Substitutions in a nanobody designed against Portibacter peptidase E

Target, peptidase E from Portibacter: MSHISYNEEHHRIEIQNRIFYDDLEKSLRISLDNEKFDILKPEESNLDYDSLFQDYNNRNFEIAINDSPIELSLLEYEIKDDAIVMYLFKSDVPKINTLKVFSHILFEIFDDQDNVVSVQVNKKRKSKKFSYDSKPLEIEVN

Starting binder, a nanobody (VHH): QVQLVESGGGLVQAGGSLRLSCAASGSTFIIIRMGWYRQAPGKQRELVAAIGPLGLTNYADSVKGRFTLSRDNAKNTVYLQMNSLKPEDTAVYYCNVQGKGQYWGQGTQVTVSS

Here is the predicted structure of the unmutated complex.
């Protein structure tokens, strides 16, 4: 599940992406060609987990503001129960006239994956469920 | 099945330019990412550039500022404009498409002579 919010006072867009951590682990084991990759044990790895998670989100979770795509930065992540929650952001965002979102998180490993995205920009709220045949979510903001 | 048609490779002098294109057809699913990888003799295949459905691009550090990737979503076609080519850019360039799975082109040779 993904949640997107716009902080107008600080000109920042903020993202929370929550997925099952064993699913993300499965995807990263494939992309790294490393069946021993353990998402719960960053201290036992020479890999930069922050960079891995940031890159994963930028490959699979796209946002365009005023028809310009943005690159997301990972602020932090945490393990909660059976999930990983990844907190991402983009600073210095211009006034939003249109927002587009396309989420294909875990589509690379599951044929029947559905992604729910909720967006709140100022007083407007929209949600969409993404599947393989989904179009981007679009919001016009005034 | 997805079919990838690559074009635009060839021989060029250092400092010159080439434009690669890759058109995807036959897809029954939305194409999520398109891009180019390259492989020089004796080296592993490496990312050159990729572009997502909303236009977010990422480039290998070695090509930033020289190569420009663009995408025509209506035609499912991606274009790689390669400027200021160097002998180190010599490789087979493979089109890559992500949707339901990964799909690879046959490769096109780019040779940059000094």
């Amino acid at each position: 599940m993904s949640h997107i919010s716009y902080n107008e006072e600080h000109h920042r867009i903020e993202i929370q992406n929550r997925i099952f951590y064993d699913d993300l682990e499965k995807s990263l084991r494939i992309s790294l060609d490393n069946e021993k990759f353990d998402i719960l044990k960053p201290e036992e790895s020479n890999l930069d987990y922050d960079s891995l998670f940031q890159d994963y989100n930028n490959r699979n979770f796209e946002i365009a503001i005023n028809d310009s795509p943005i690159e997301l930065s990972l602020l932090e992540y945490e393990i909660k129960d059976d999930a990983i929650v990844m907190y991402l952001f983009k600073s210095d965002v211009p006034k939003i006239n249109t927002l587009k979102v396309f989420s294909h998180i875990l589509f690379e490993i599951f044929d029947d994956q559905d992604n729910v995205v909720s967006v709140q920009v100022n007083k407007k709220r929209k949600s969409k469920k993404f599947s393989y045949d989904s179009k981007p979510l679009e919001i016009e903001v005034n | 099945q997805v079919q990838l048609v690559e074009s635009g490779g060839g021989l060029v002098q250092a400092g010159g330019s080439l434009r690669l294109s890759c058109a995807a057809s036959g897809s029954t699913f939305i194409i999520i990412r398109m891009g180019w990888y390259r492989q020089a003799p004796g080296k592993q295949r490496e990312l050159v550039a990729a572009i997502g459905p909303l236009g977010l691009t990422n480039y290998a550090d070695s090509v930033k500022g020289r190569f420009t990737l663009s995408r025509d979503n209506a035609k499912n076609t991606v274009y790689l404009q390669m400027n200021s080519l160097k002998p180190e850019d010599t490789a087979v360039y493979y089109c890559n498409v992500q949707g339901k799975g990964q799909y690879w082109g046959q490769g096109t040779q780019v040779t940059v002579s000094s």

The site spanned the target's strand residues Glu62 to Ala64 and Lys100 to Phe102, with nearby loops carrying Pro69, His104, Asp111, Tyr132 and Pro136. The binder's CDR2 lay against the strands, its CDR1 reached His104, Asp133 and Ser134, and its CDR3 met Asp111 and Tyr132. Numbering runs sequentially along each chain rather than by an antibody scheme. All structures and effects were computed, and none was measured experimentally. Each mutant was compared with the parent sequence, meaning the best design up to that point.

For the I32H/K100G mutant, predicted affinity declined. In CDR1, Ile32 had rested against the target's His104, and the histidine added Phe102, Phe107 and a hydrogen bond to the Tyr132 backbone. In CDR3, glycine gave up most of the lysine's packing on the target's Asp111 and Tyr132. That loss may have outweighed the gain, although the two substitutions were not separated.

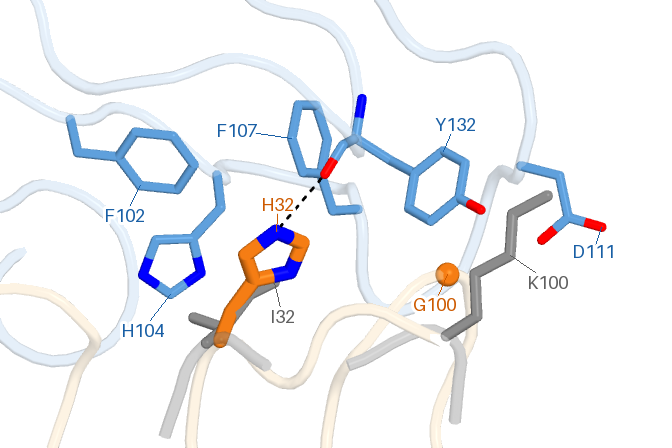
I32H/K100G near the target's Phe102, His104, Phe107, Asp111 and Tyr132, with old side chains in gray, new ones in orange and target residues in blue. In every panel, a dashed line is a polar contact in that particular model; the text goes by what most predictions agree on, which may be fewer bonds.

For the G52K/L56M mutant, the modelled interface was far weaker, and the binder could not be placed reliably. In CDR2, Gly52 had only grazed the target's Glu62, while Leu56 lay against Asn58 and Pro69. Either replacement could have disturbed the loop's fit.

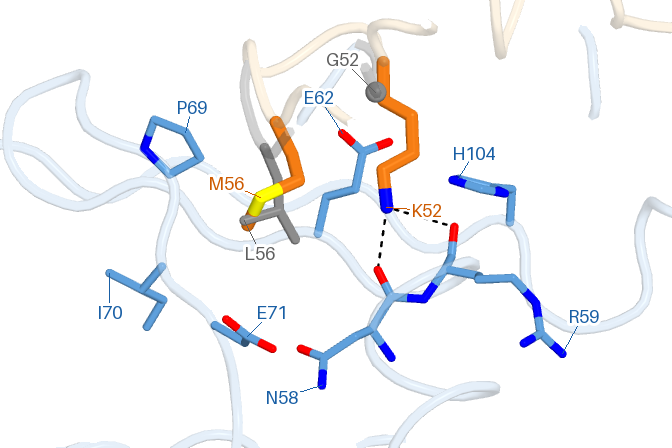
G52K/L56M with the target's Asn58, Arg59, Glu62 and Pro69.

Within the binder, G52R alone sharply decreased predicted affinity, again leaving no dependable binding geometry. Arginine might seem a natural partner for the target's Glu62, but the loop probably needed glycine's small size or backbone freedom here.

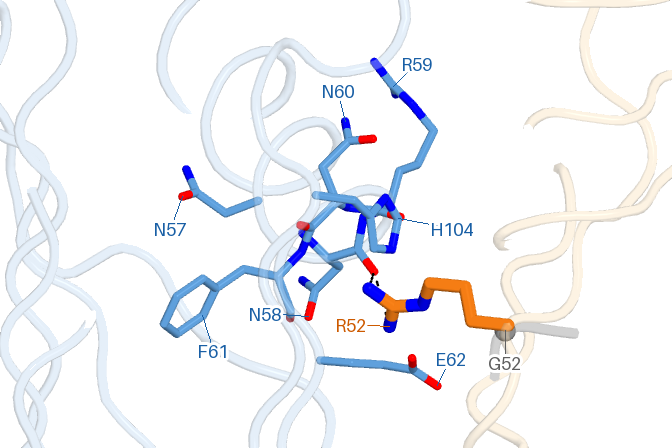
G52R with the target's Asn58, Arg59, Glu62 and His104.

The binder with R33F was predicted to outbind the parent sequence by a wide margin, and it became the new parent. Arg33 in CDR1 had made only glancing contact with the target's Asn58, Arg59 and Glu62, whereas phenylalanine packed against Arg59 and His104. An aromatic ring suits both a guanidinium and an imidazole, and removing a positive charge beside Arg59 may also have helped. In the binder's framework, Tyr37 gained a hydrogen bond to the target's Arg59, and Gln44 gained one to Asn34.

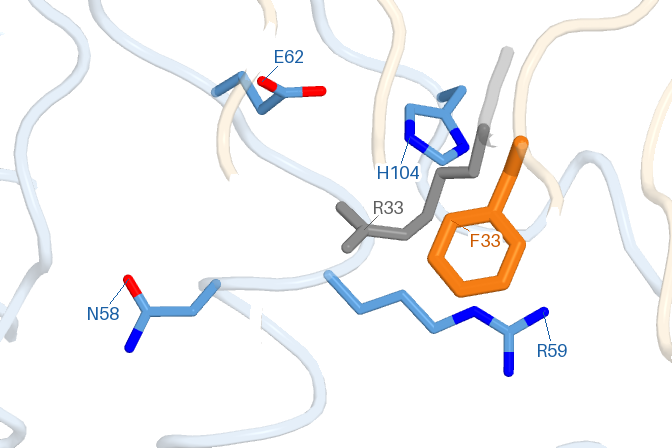
R33F with the target's Asn58, Arg59, Glu62 and His104.

Given L56Y, expected binding was essentially unaltered, and the substitution was not kept. Tyrosine preserved the leucine's contacts with the target's Asn58, Glu62 and Pro69 and extended to Ile70 and Glu71. This CDR2 position evidently had room for a ring, but the extra contact brought no clear benefit.

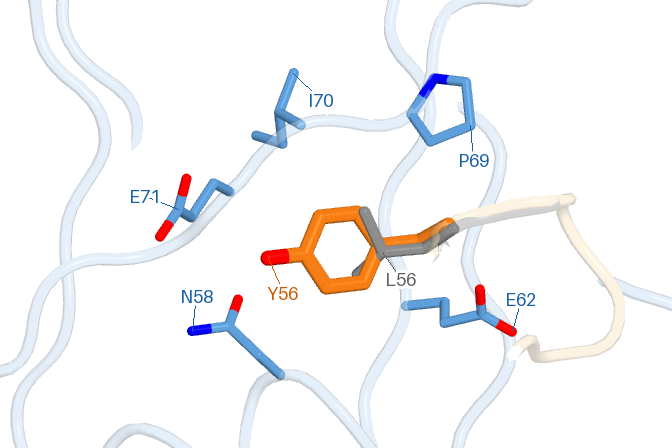
L56Y with the target's Asn58, Glu62, Pro69, Ile70 and Glu71.

Carrying G55V/Q98R, the binder fell far short of the parent sequence in predicted binding. In CDR3, arginine exchanged the glutamine's hydrogen bond to the target's His104 for one to Asn60 and formed a salt bridge with Glu108. In CDR2, the backbone hydrogen bonds from positions 54 and 55 to the target's Glu62 both disappeared. A branched valine may have distorted that turn, though its effect was not isolated.

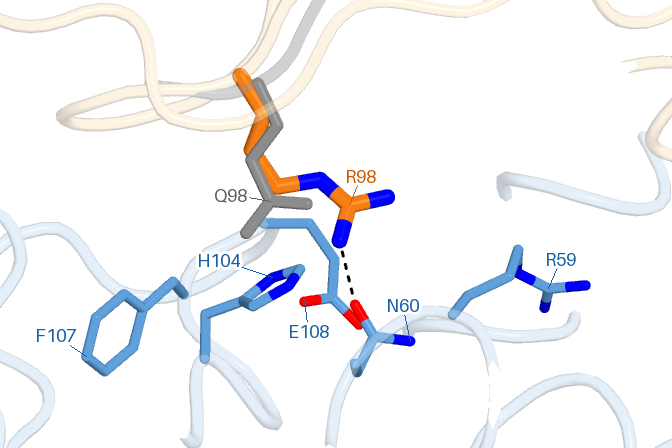
Q98R with the target's Asn60, His104, Phe107 and Glu108.

For the G52N mutant, computed affinity dropped steeply. Asparagine made its own hydrogen bond to the target's Glu62, but the backbone of the binder's Leu54 lost its bond to that residue. The framework's Arg45 also lost its bonds to the target's Ile30 and Ser31 backbone. Even a modest side chain at position 52 seemed to unseat the binder.

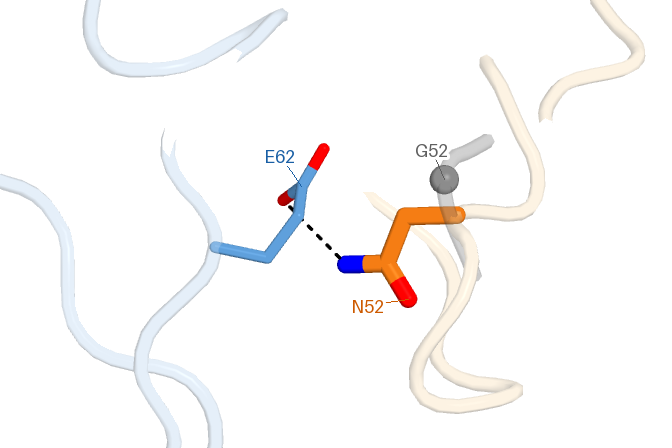
G52N with the target's Glu62.

For the P53S/Q102S mutant, the interface was predicted to bind about as well as before, so the parent sequence stayed. Pro53 in CDR2 had packed against the target's Glu62, Phe102 and His104. Serine kept Phe102 and hydrogen bonded to Glu62 through both backbone and side chain, while the binder's Leu54 lost contact with Val101 and Phe102. In CDR3, Ser102 touched the target's Glu108 as the glutamine had. Gains and losses may have cancelled.

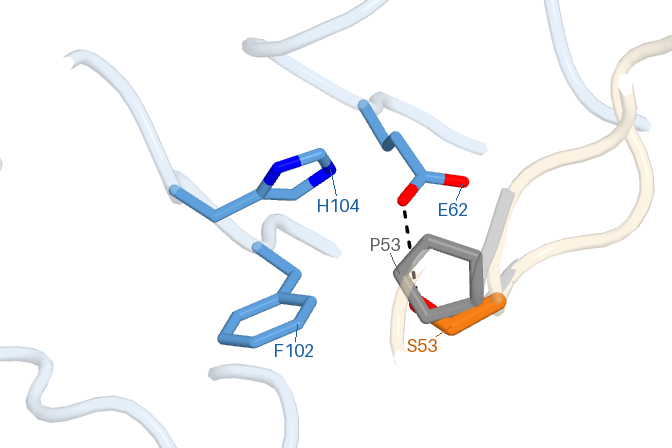
P53S with the target's Glu62, Phe102 and His104.

Within the binder, L54I/G99R greatly decreased predicted affinity. Leu54 in CDR2 had nestled among the target's Glu62, Ile63, Lys100, Val101, Phe102 and Pro136. Isoleucine, which branches closer to the backbone, retained only Glu62, Lys100 and Phe102 and lost the backbone hydrogen bond to Glu62. Arg99 in CDR3 added packing against the target's Tyr132. A poorer fit at position 54 was a plausible cause, but the arginine could have contributed.

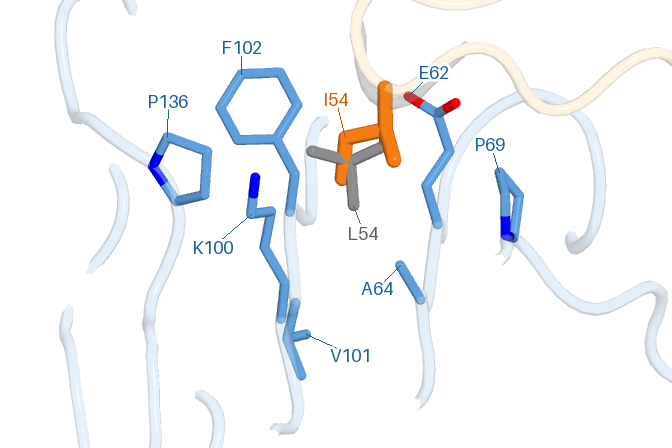
L54I with the target's Glu62, Lys100, Val101, Phe102 and Pro136.

The binder with K100Y underperformed the parent sequence in predicted binding. Tyrosine lay against the target's Asp111 and Tyr132 just as lysine had, while the binder's Asn96 lost a hydrogen bond to the target's Arg59. Both mutants that removed this CDR3 lysine fared worse, suggesting that its positive charge near Asp111 was useful even without an evident salt bridge.

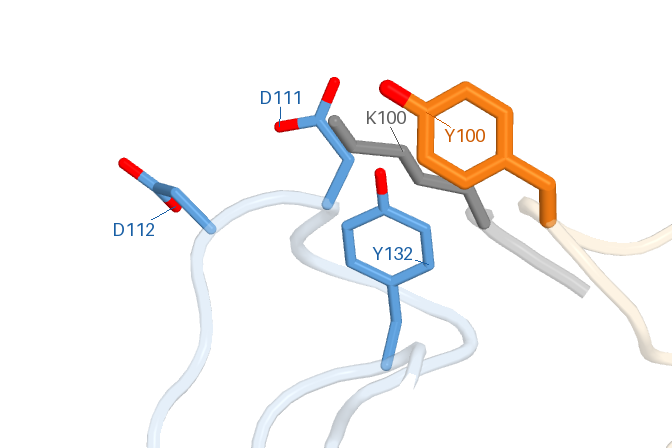
K100Y with the target's Asp111, Asp112 and Tyr132.

Given Q98N, expected binding was about the same, and glutamine was retained. The shorter amide still touched the target's Glu108 but no longer hydrogen bonded to His104 or reached Phe107. Those CDR3 contacts therefore appeared dispensable.

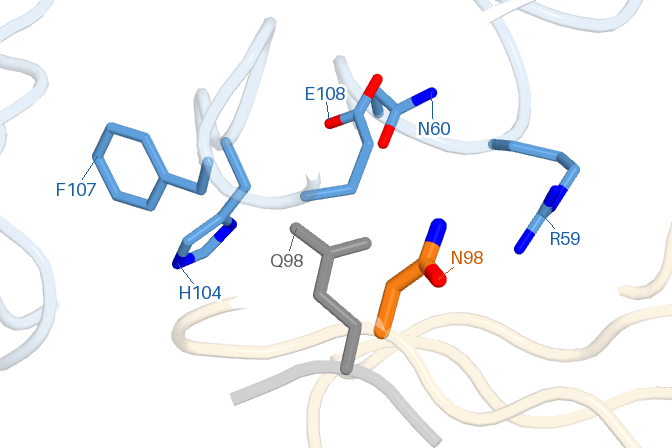
Q98N with the target's His104, Phe107 and Glu108.

Carrying L54N, the binder was predicted to bind far more weakly than the parent sequence. Asparagine kept only a faint contact with the target's Glu62, losing the leucine's packing and backbone hydrogen bond. The binder's neighboring Pro53 also came away from the target's Phe102 and His104. A polar amide was probably a poor match for this largely nonpolar patch, where leucine seemed to anchor the loop.

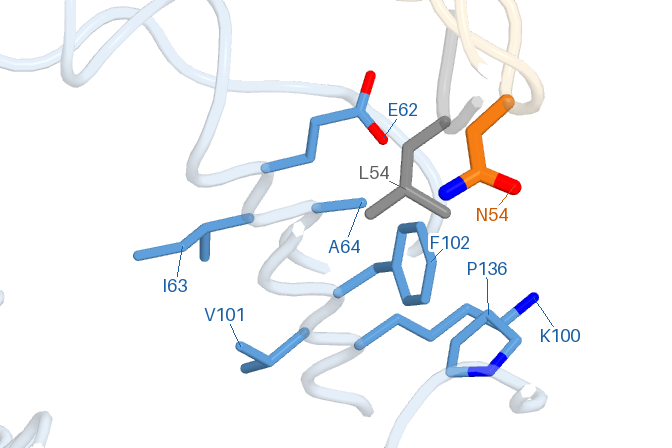
L54N with the target's Glu62, Ile63, Lys100, Phe102 and Pro136.

For the G52D/L54F mutant, predicted affinity fell heavily, and no trustworthy complex emerged. Aspartate would have put a negative charge near the target's Glu62, and phenylalanine may have been too bulky for the leucine's place. Both positions had already proved sensitive, so neither could be singled out.

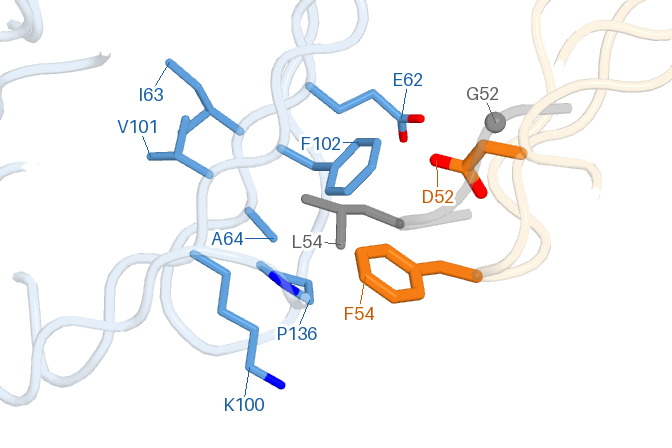
G52D/L54F laid onto the parent sequence's pose, with the target's Glu62, Ile63, Lys100, Phe102 and Pro136.

For the P53A mutant, the modelled interface was stronger, and the substitution was carried forward. Alanine kept the proline's contact with the target's Phe102, gave up His104 and formed a backbone hydrogen bond to Glu62, while the binder's Leu56 lost its own. Unlike proline, alanine has a backbone NH to offer a carboxylate. Serine had made that bond too, without a net gain, so alanine may also have disturbed Leu54 less, although the serine mutant carried a second substitution.

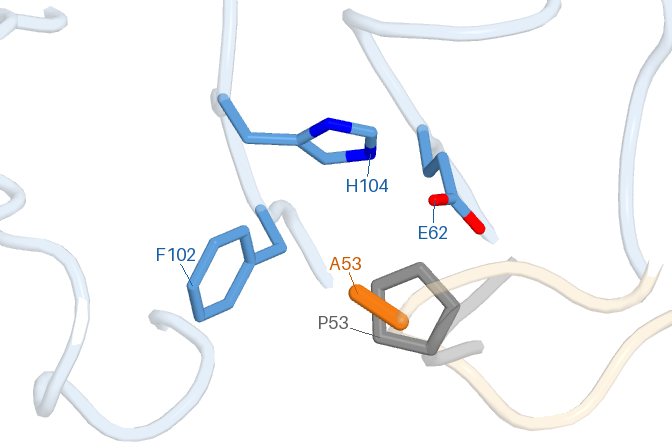
P53A with the target's Glu62, Phe102 and His104.

Within the binder, I30T did not appreciably alter predicted affinity and was not adopted. Isoleucine in CDR1 had packed against the target's Tyr132 and Asp133. Threonine stayed on Tyr132, adding a backbone hydrogen bond but leaving Asp133. A large hydrophobic side chain seemed unnecessary here.

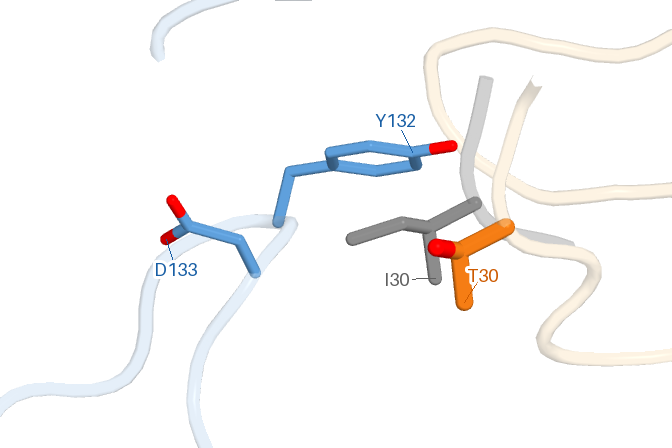
I30T with the target's Tyr132 and Asp133.

The binder with I30K/L56Y was predicted to outbind the parent sequence, and both substitutions were kept. Lys30 only brushed the target's Tyr132 and Ser134, making less contact than isoleucine. Leu56 had by then been packing only against the target's Pro69, and tyrosine added Ala64 and a hydrogen bond to the Asp67 backbone. The contacts pointed to the tyrosine, perhaps repositioned after P53A. However, L56Y alone had been neutral earlier and I30K was never tried alone, so the credit remained with the pair.

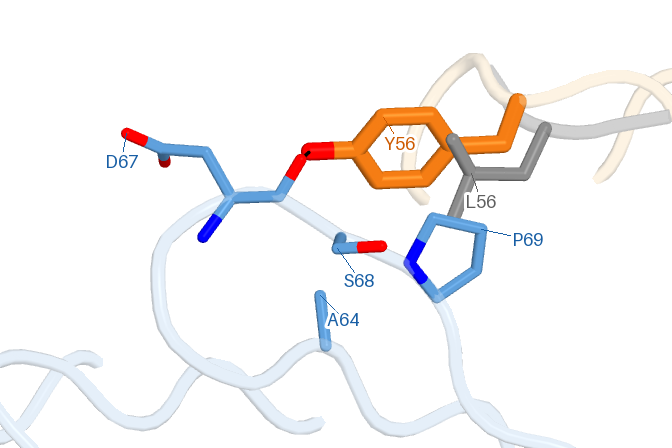
L56Y with the target's Ala64, Asp67, Ser68 and Pro69.

The best design overall carried I30K/R33F/P53A/L56Y. Its interface was modelled with confidence, and it was predicted to bind far better than the starting nanobody.

Final binder: QVQLVESGGGLVQAGGSLRLSCAASGSTFKIIFMGWYRQAPGKQRELVAAIGALGYTNYADSVKGRFTLSRDNAKNTVYLQMNSLKPEDTAVYYCNVQGKGQYWGQGTQVTVSS

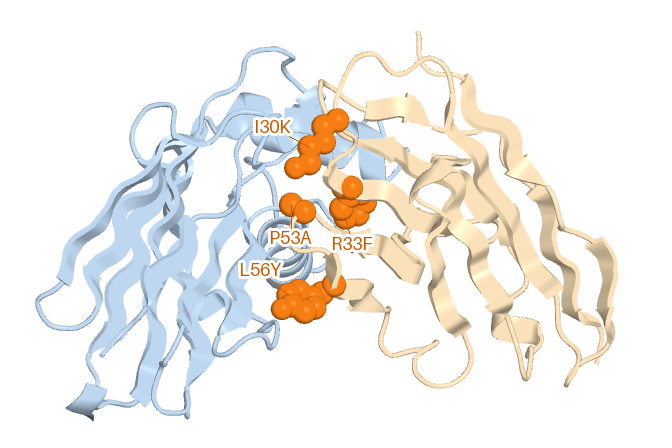
The whole final complex, with the target in pale blue, the binder in pale orange and side chains that differ from the start as orange spheres.

For this target, the predictions favor an aromatic ring at binder position 33, against the target's Arg59 and His104, and a CDR2 that presents its backbone to Glu62. That loop did best with glycine at 52, alanine at 53, leucine at 54 against Phe102 and Pro136, and, on weaker evidence, glycine at 55. Tyrosine at 56 was favored together with lysine at 30, as was lysine at binder position 100 beside the target's Asp111. The binder's Ile32 and framework residues Tyr37, Gln44, Arg45 and Trp104 also carried the final interface, though none was varied alone. Positions 30 and 98 tolerated smaller polar residues. The predictions argue against any side chain at 52, replacing Leu54 or removing the binder's Lys100, and against trading CDR2's backbone bonds to Glu62 for new side-chain contacts.